The binder covers a stretch near the N-terminus of a DUF86 domain-containing protein from Nostocales. The surface runs from an opening loop along one face of a helix, where hydrophobic side chains lie among polar and charged ones.

Target sequence: MNSNVSTEEIVIILAGVEQTLRLIQATPEYRRLQASKYFTTSNDLVLNDAIQSIFEVLDGIEQVQIGLILPSE

Starting binder, a 93-residue minibinder: SKLSKSEVRELKKLAYGTYFQPKLIYKIMKKNGYSEEELEEAKEEIEEHKEALKKLLKESFGPEVELDFEEFDEELESYGNDFVEFYYSYFQN

Here is the predicted structure of the unmutated complex.
């Protein structure tokens, strides 16, 4: 049986991942870790960059949905 | 110091959103014919996730961020378990 996942389900799952990351970002433990001088990542990425990336993808999906509703001639 | 009422509300919203995600994934697995064993494992993971969320909130933010997963699940059921409609009603308003 093939997987059958709607666009709306994908959007909601991605939004839930974003909500989870925001919850983690709000915790005192994560804030302590990110503020540590030992916290290092490639290209200086922090948790907020992952959150913003998901937001950008969600916006991209929205643009596809708009394009399908209002197709160019 | 203590969290404001709006901070408590926002944290609960994030936590319920975190809880909602694996429940939706479970529904998708069921719709796609996953085995009864796979579905049972997923149900066990949902319960572990729920307990982990309770602990996380209590330890990170204190007892005023109290979740009522039974009430949440009852509200989802009131939407006929239409996860999409429920999501937009519950999280967008």
């Amino acid at each position: 049986m093939n997987s059958n996942v709607s666009t709306e389900e994908i959007v909601i799952i991605l939004a839930g991942v974003e909500q989870t990351l925001r919850l983690i970002q709000a915790t005192p433990e994560y804030r302590r870790l990110q503020a540590s001088k030992y916290f290092t990542t490639s290209n200086d990425l922090v948790l907020n960059d992952a959150i913003q990336s998901i937001f950008e993808v969600l916006d991209g999906i929205e643009q596809v949905q708009i394009g399908l509703i209002l197709p160019s001639e | 110091s203590k969290l404001s009422k709006s901070e408590v509300r926002e944290l609960k919203k994030l936590a319920y959103g975190t809880y909602f995600q694996p429940k939706l994934i479970y529904k998708i697995m069921k719709k796609n014919g996953y085995s009864e064993e796979e579905l049972e494992e997923a149900k066990e993971e949902i319960e572990e996730h729920k307990e982990a969320l309770k602990k996380l909130l209590k330890e990170s933010f204190g007892p005023e961020v109290e979740l009522d997963f039974e009430e949440f699940d009852e509200e989802l059921e009131s939407y006929g378990n239409d996860f999409v409609e429920f999501y937009y009603s519950y999280f967008q308003n």

The binder's first helix lies along target residues Asn4 to Leu23, its second meets Leu23, Ala26 and Thr27, and its fourth rests against Glu8 and Ile12. All structures and changes in binding described here are computed, and none has been checked by measurement.

Carrying K31R and N32Q, at the end of the binder's first helix, the modelled complex appears more stable than the starting one. Arg31 keeps the lysine's salt bridge to target Glu9 and hydrogen bond to the Asn4 backbone, and also lies against Ser3. Gln32 shifts its hydrogen bond from the target's Asn4 backbone to that of Ser3. Longer side chains may reach this loop more easily, though neither can be credited alone. Both enter the running best.

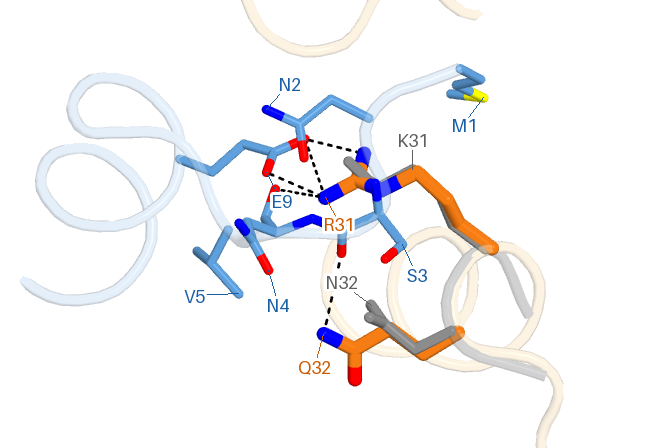
K31R and N32Q near target Ser3, Asn4 and Glu9, with old side chains gray, new ones orange and target residues blue. In every panel, a dashed line is a polar contact in that particular model; only those that persist from model to model count as bonds in the text.

Between the running best and the Q21N and Q32N variant, the prediction favors neither. In the first helix, Asn21 still touches target Ile13 and Gly16 and adds a hydrogen bond to the Ile13 backbone. Asn32 bonds to target Asn4 instead of Ser3, which binder Arg31 also leaves. The shorter amides seem to trade one set of contacts for another, and they are not kept.

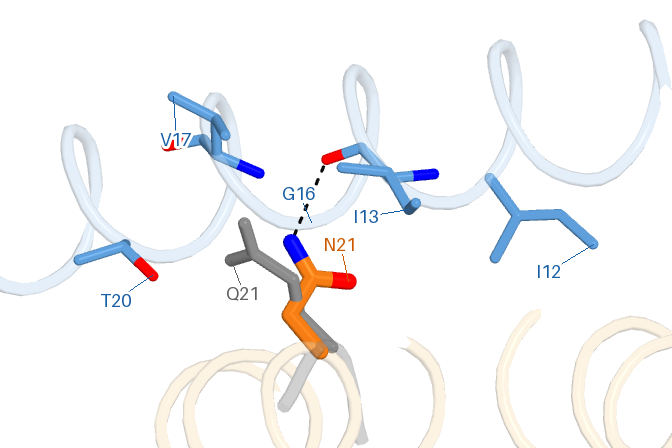
Q21N beside target Ile13 and Gly16.

For L14V with V84I, the computed call is that binding is down. Binder Leu14 spans target Gln19, Arg22 and Leu23, whereas valine misses Arg22. In the fourth helix, Ile84 keeps target Glu8 but loses Ile12. Binder Thr18 also gives up its hydrogen bond to target Thr20, so the cost may come from a shifted fit overall.

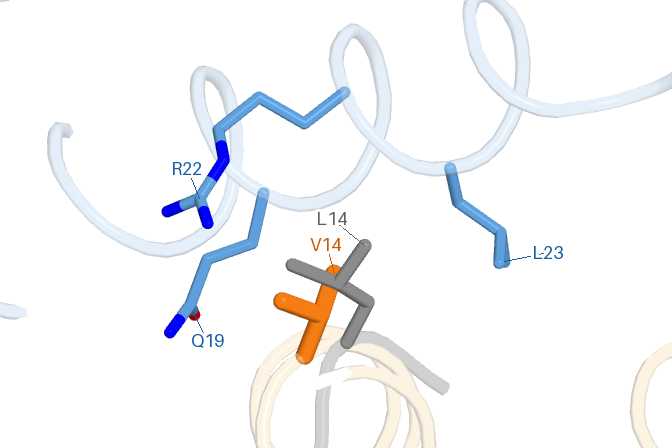
L14V beside target Gln19, Arg22 and Leu23.

T18L with Q21N is predicted to be strongly detrimental to binding. The variant has no reliable placement on the target, so its contacts cannot be read. Leucine lacks the hydroxyl through which binder Thr18 can bond to target Thr20. Since Asn21 is tolerated alongside Q32N, suspicion falls on Leu18, although it is not tested alone.

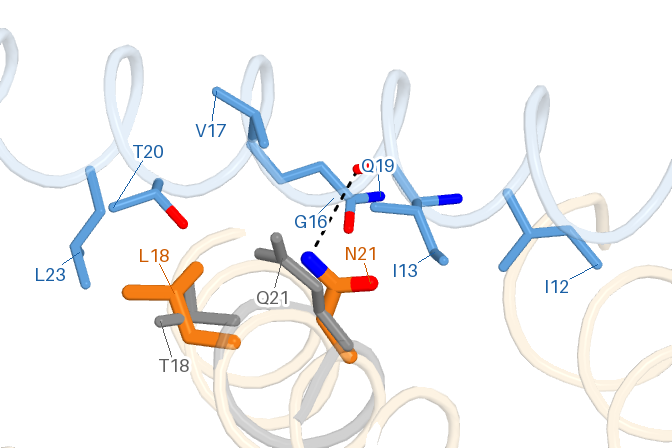
T18L and Q21N near target Ile13, Gly16 and Thr20.

As a variant of the running best, R31M is expected to be a weaker binder, and its position on the target is uncertain. Methionine is long and flexible but uncharged, unable to replace the arginine's salt bridge to target Glu9 or its side-chain hydrogen bonding. This single substitution suggests that the position needs polar chemistry as well as reach.

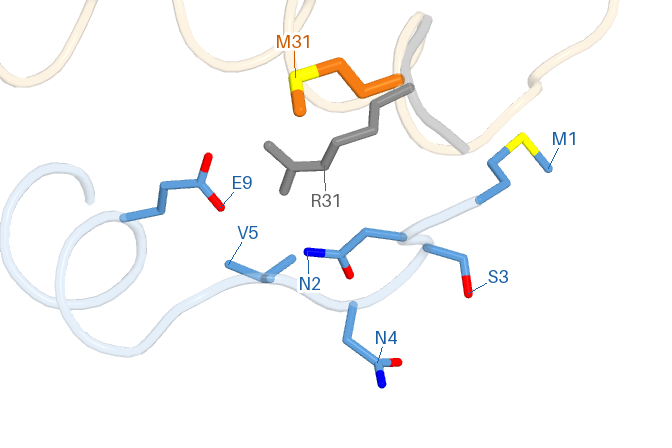
R31M near target Ser3, Asn4 and Glu9.

With Q21A and L24I, the binder's predicted affinity falls sharply, and no dependable model of the complex emerges. Alanine removes most of the side chain that meets target Ile13 and Gly16. Isoleucine branches closer to the backbone than binder Leu24, which covers target Glu9 and Ile12. Either could disturb the fit between the helices.

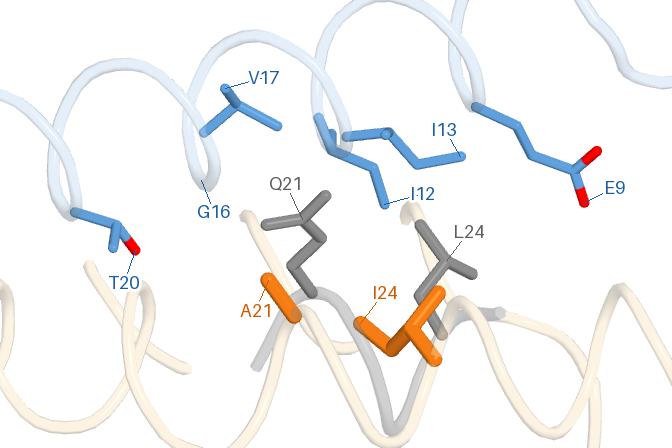
Q21A and L24I facing target Glu9, Ile12, Ile13 and Gly16.

Carrying Q21W, the modelled complex appears far more stable than the running best. Tryptophan retains the glutamine's contacts with target Ile13 and Gly16, extends to Val17, and forms hydrogen bonds to the Gly16 backbone and Thr20. Glycine has no side chain, so it probably leaves a hollow that the broad indole ring can fill. Binder Leu24 also gains target Ile13, and binder Phe61 gains Leu23. Trp21 joins the running best.

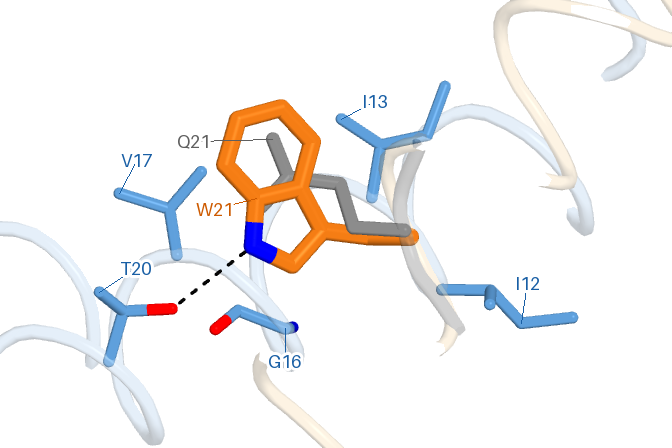
Q21W against target Ile13, Gly16, Val17 and Thr20.

Of the running best and the L24P and I28T variant, the better predicted binder is the running best, by a wide margin. The variant cannot be placed with confidence. Binder Leu24 covers target Glu9, Ile12 and Ile13, and binder Ile28 covers Val5 and Glu9. Proline probably distorts the first helix, while threonine offers less hydrophobic surface.

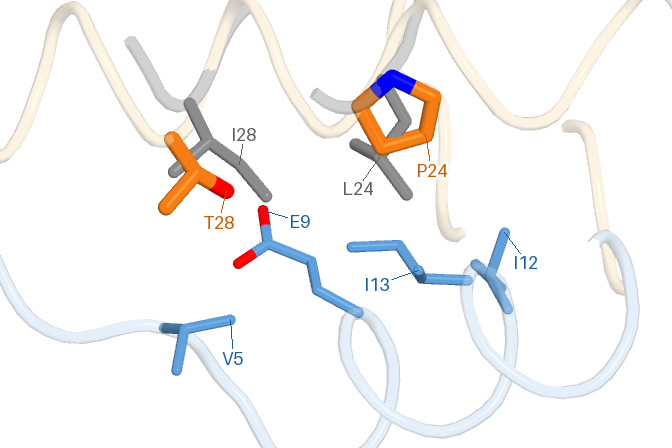
L24P and I28T near target Val5, Glu9, Ile12 and Ile13.

The computed call for F20L with L24R is that binding is steeply down, with no trustworthy arrangement of the chains. Binder Phe20 and Leu24 both rest on target Ile12. Shrinking one and charging the other plausibly spoils this hydrophobic patch, even with target Glu9 nearby as a possible partner for arginine.

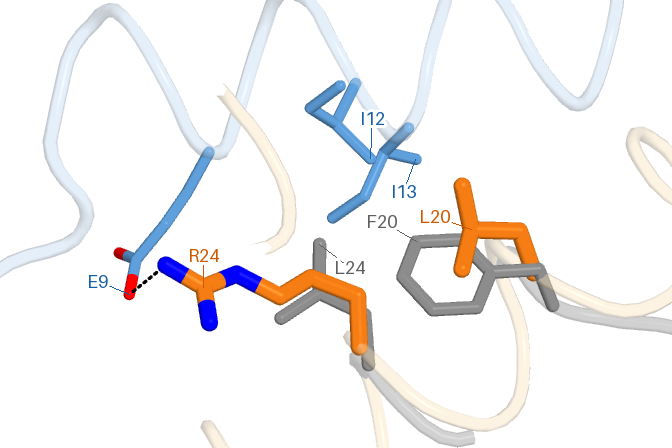
F20L and L24R near target Glu9, Ile12 and Ile13.

For predicted binding, K13H is about neutral. Lysine and histidine alike only graze target Gln19 from the binder's first helix, which may explain the indifference. Binder Leu56 loses touch with target Thr27 at no evident cost, and the running best is unchanged.

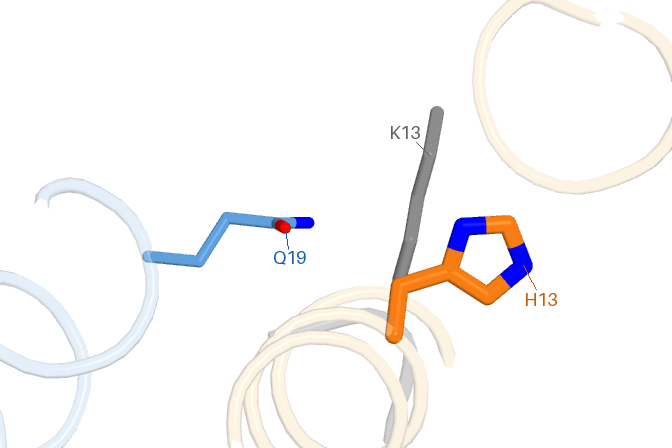
K13H beside target Gln19.

The variant with I28K and Y87V is expected to be a much weaker binder, and its binding mode is unresolved. Lysine puts a charge where binder Ile28 meets target Val5 and Glu9. Valine removes the ring that binder Tyr87, in the fourth helix, lays on target Ile12. Lost nonpolar packing at either site could be responsible.

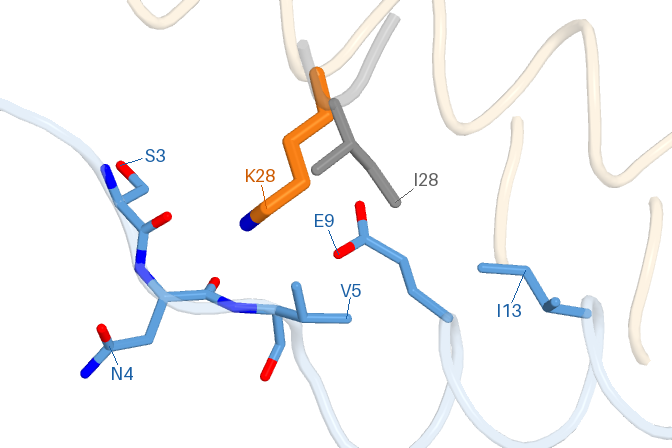
I28K, laid onto the earlier design's pose, near target Val5 and Glu9.

When L24M and L57M are introduced, computed affinity drops steeply. Met24 touches the same target residues as leucine, Glu9, Ile12 and Ile13, and Met57 in the second helix still meets target Leu23. The losses lie nearby: binder Trp21 leaves target Ile13, and binder Ile28 leaves Val5 and Glu9, though binder Phe83 gains Glu9. Methionine may preserve its own contacts while unsettling those around it.

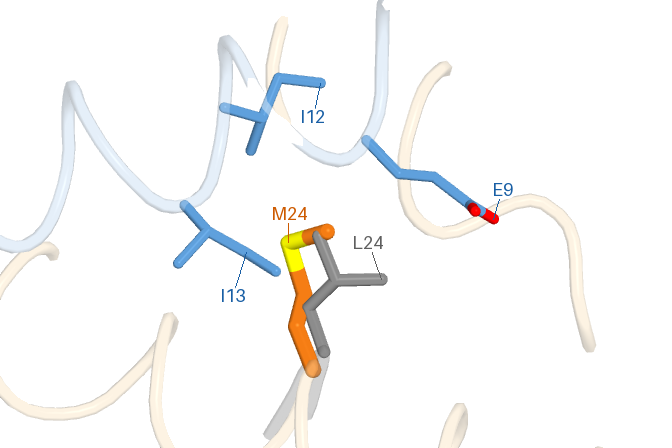
L24M against target Glu9, Ile12 and Ile13.

With A15K and I25V, the complex appears far less stable in the prediction, and its geometry is in doubt. Binder Ala15 sits just at the edge of target Leu23, where a long, charged lysine may not fit. Valine shortens binder Ile25, which leans on target Ile13. The two effects cannot be separated.

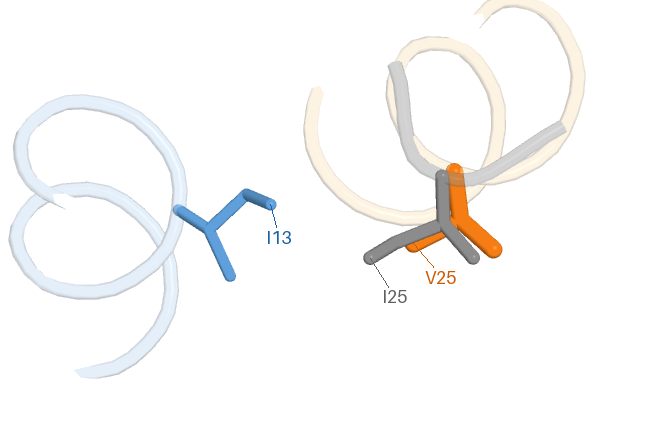
I25V, laid onto the earlier design's pose, beside target Ile13.

Set against the W21N and I28L variant, the running best is by far the better predicted binder. Asn21 bonds to the target's Ile13 backbone but gives up Val17 and the tryptophan's hydrogen bonds to Gly16 and Thr20. Leu28 only brushes target Val5 and Glu9, where isoleucine sits closely. The result fits the value of Trp21, although the change at 28 may add to the loss.

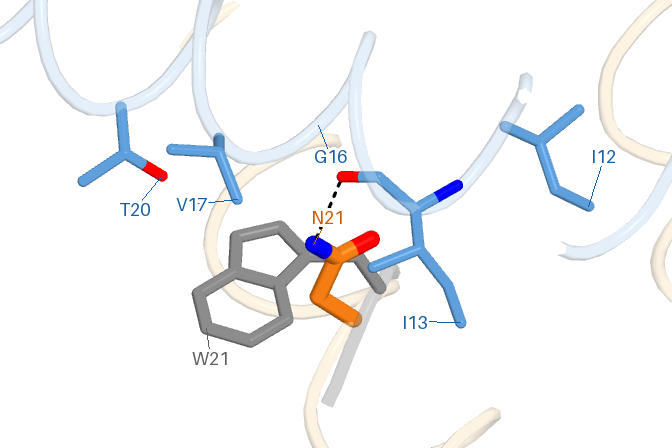
W21N near target Ile13, Gly16, Val17 and Thr20.

For S60Y, in the binder's second helix, the prediction is that binding is down. Serine touches target Thr27, and tyrosine reaches on to Pro28 and Glu29, but binder Phe61 loses target Leu23. The added bulk at the rim may displace a more useful hydrophobic contact.

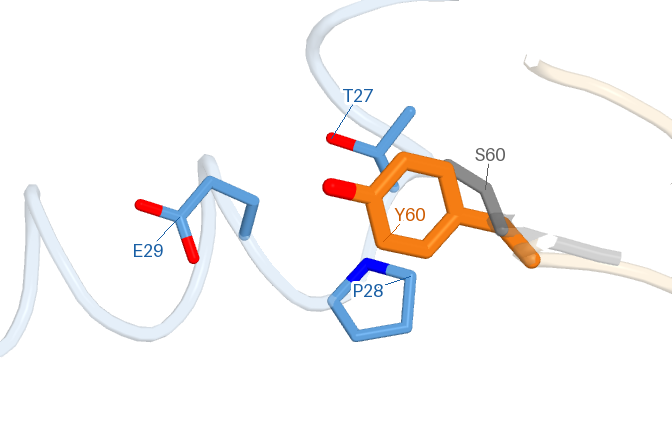
S60Y beside target Thr27, Pro28 and Glu29.

G17Y with R31S is computed to be highly detrimental to binding. Binder Gly17 scarcely meets the target, whereas tyrosine lies on Ala15, Gly16 and Gln19 and bonds to the Ile12 backbone. Ser31, however, loses the arginine's links to target Ser3, Asn4 and Glu9. That loss is a likely cause, given R31M, but the tyrosine's own effect remains unknown.

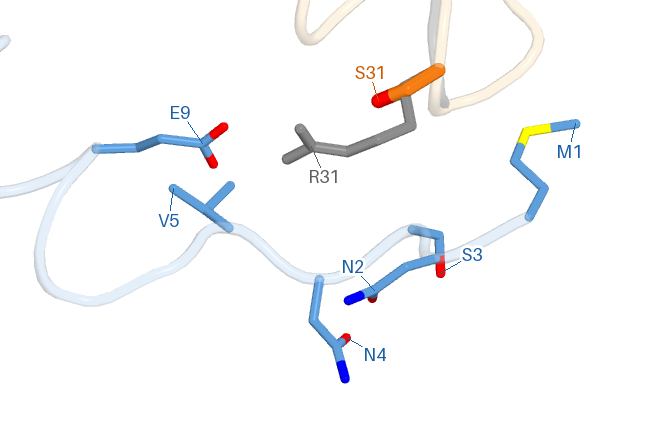
R31S near target residues Met1 to Val5 and Glu9.

As a variant of the running best, K13H with L14N is predicted to be a stronger binder. His13 now forms backbone and side-chain hydrogen bonds with target Gln19, which lysine hardly reaches. Asn14 keeps target Gln19 but gives up the leucine's contacts with Arg22 and Leu23, and binder Ala15 settles against Leu23. Because K13H alone is neutral, the gain appears to need Asn14, perhaps to bring the histidine into position. Both are kept.

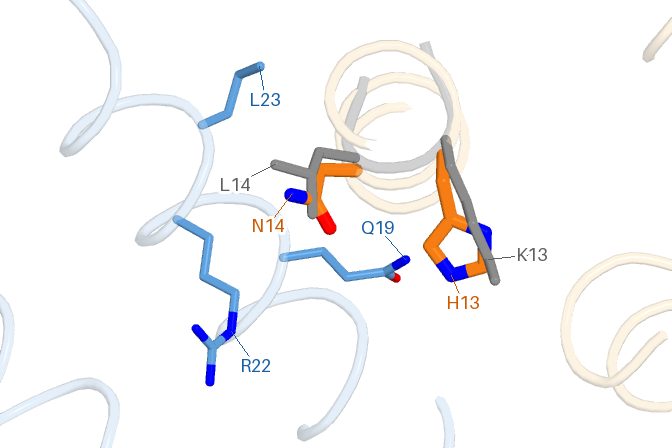
K13H and L14N beside target Gln19, Arg22 and Leu23.

The best design overall carries K13H, L14N, Q21W, K31R and N32Q. It is predicted to bind far better than the starting binder, with a confidently modelled interface.

Final binder: SKLSKSEVRELKHNAYGTYFWPKLIYKIMKRQGYSEEELEEAKEEIEEHKEALKKLLKESFGPEVELDFEEFDEELESYGNDFVEFYYSYFQN

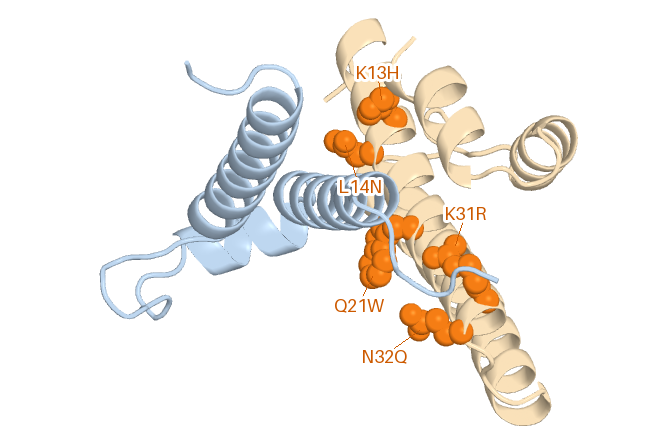
The final complex, with the target pale blue, the binder pale orange and side chains that differ from the start as orange spheres.

Against this target, the predictions most clearly favor tryptophan at binder position 21, lying over target Gly16 and Val17 and bonding to Thr20. They also favor a long, positive side chain at 31 for target Glu9 and the N-terminal loop, with arginine there accompanied by Gln32. Toward the other end of the helix, they prefer His13 and Asn14 together against target Gln19.

The hydrophobic support appears best left intact: binder Phe20, Leu24, Ile25, Ile28, Val84 and Tyr87 around target Val5, Ile12 and Ile13, and binder Ala15, Leu56, Leu57 and Phe61 around Leu23. The same goes for binder Thr18, which bonds to target Thr20. The evidence for these positions comes from paired substitutions or contacts alone, but every design that changes Leu24 or Ile28 fares much worse in the predictions, even with similar side chains. The predictions also discourage charge or proline in the hydrophobic patch, loss of the charge at 31, and a bulky ring at 60.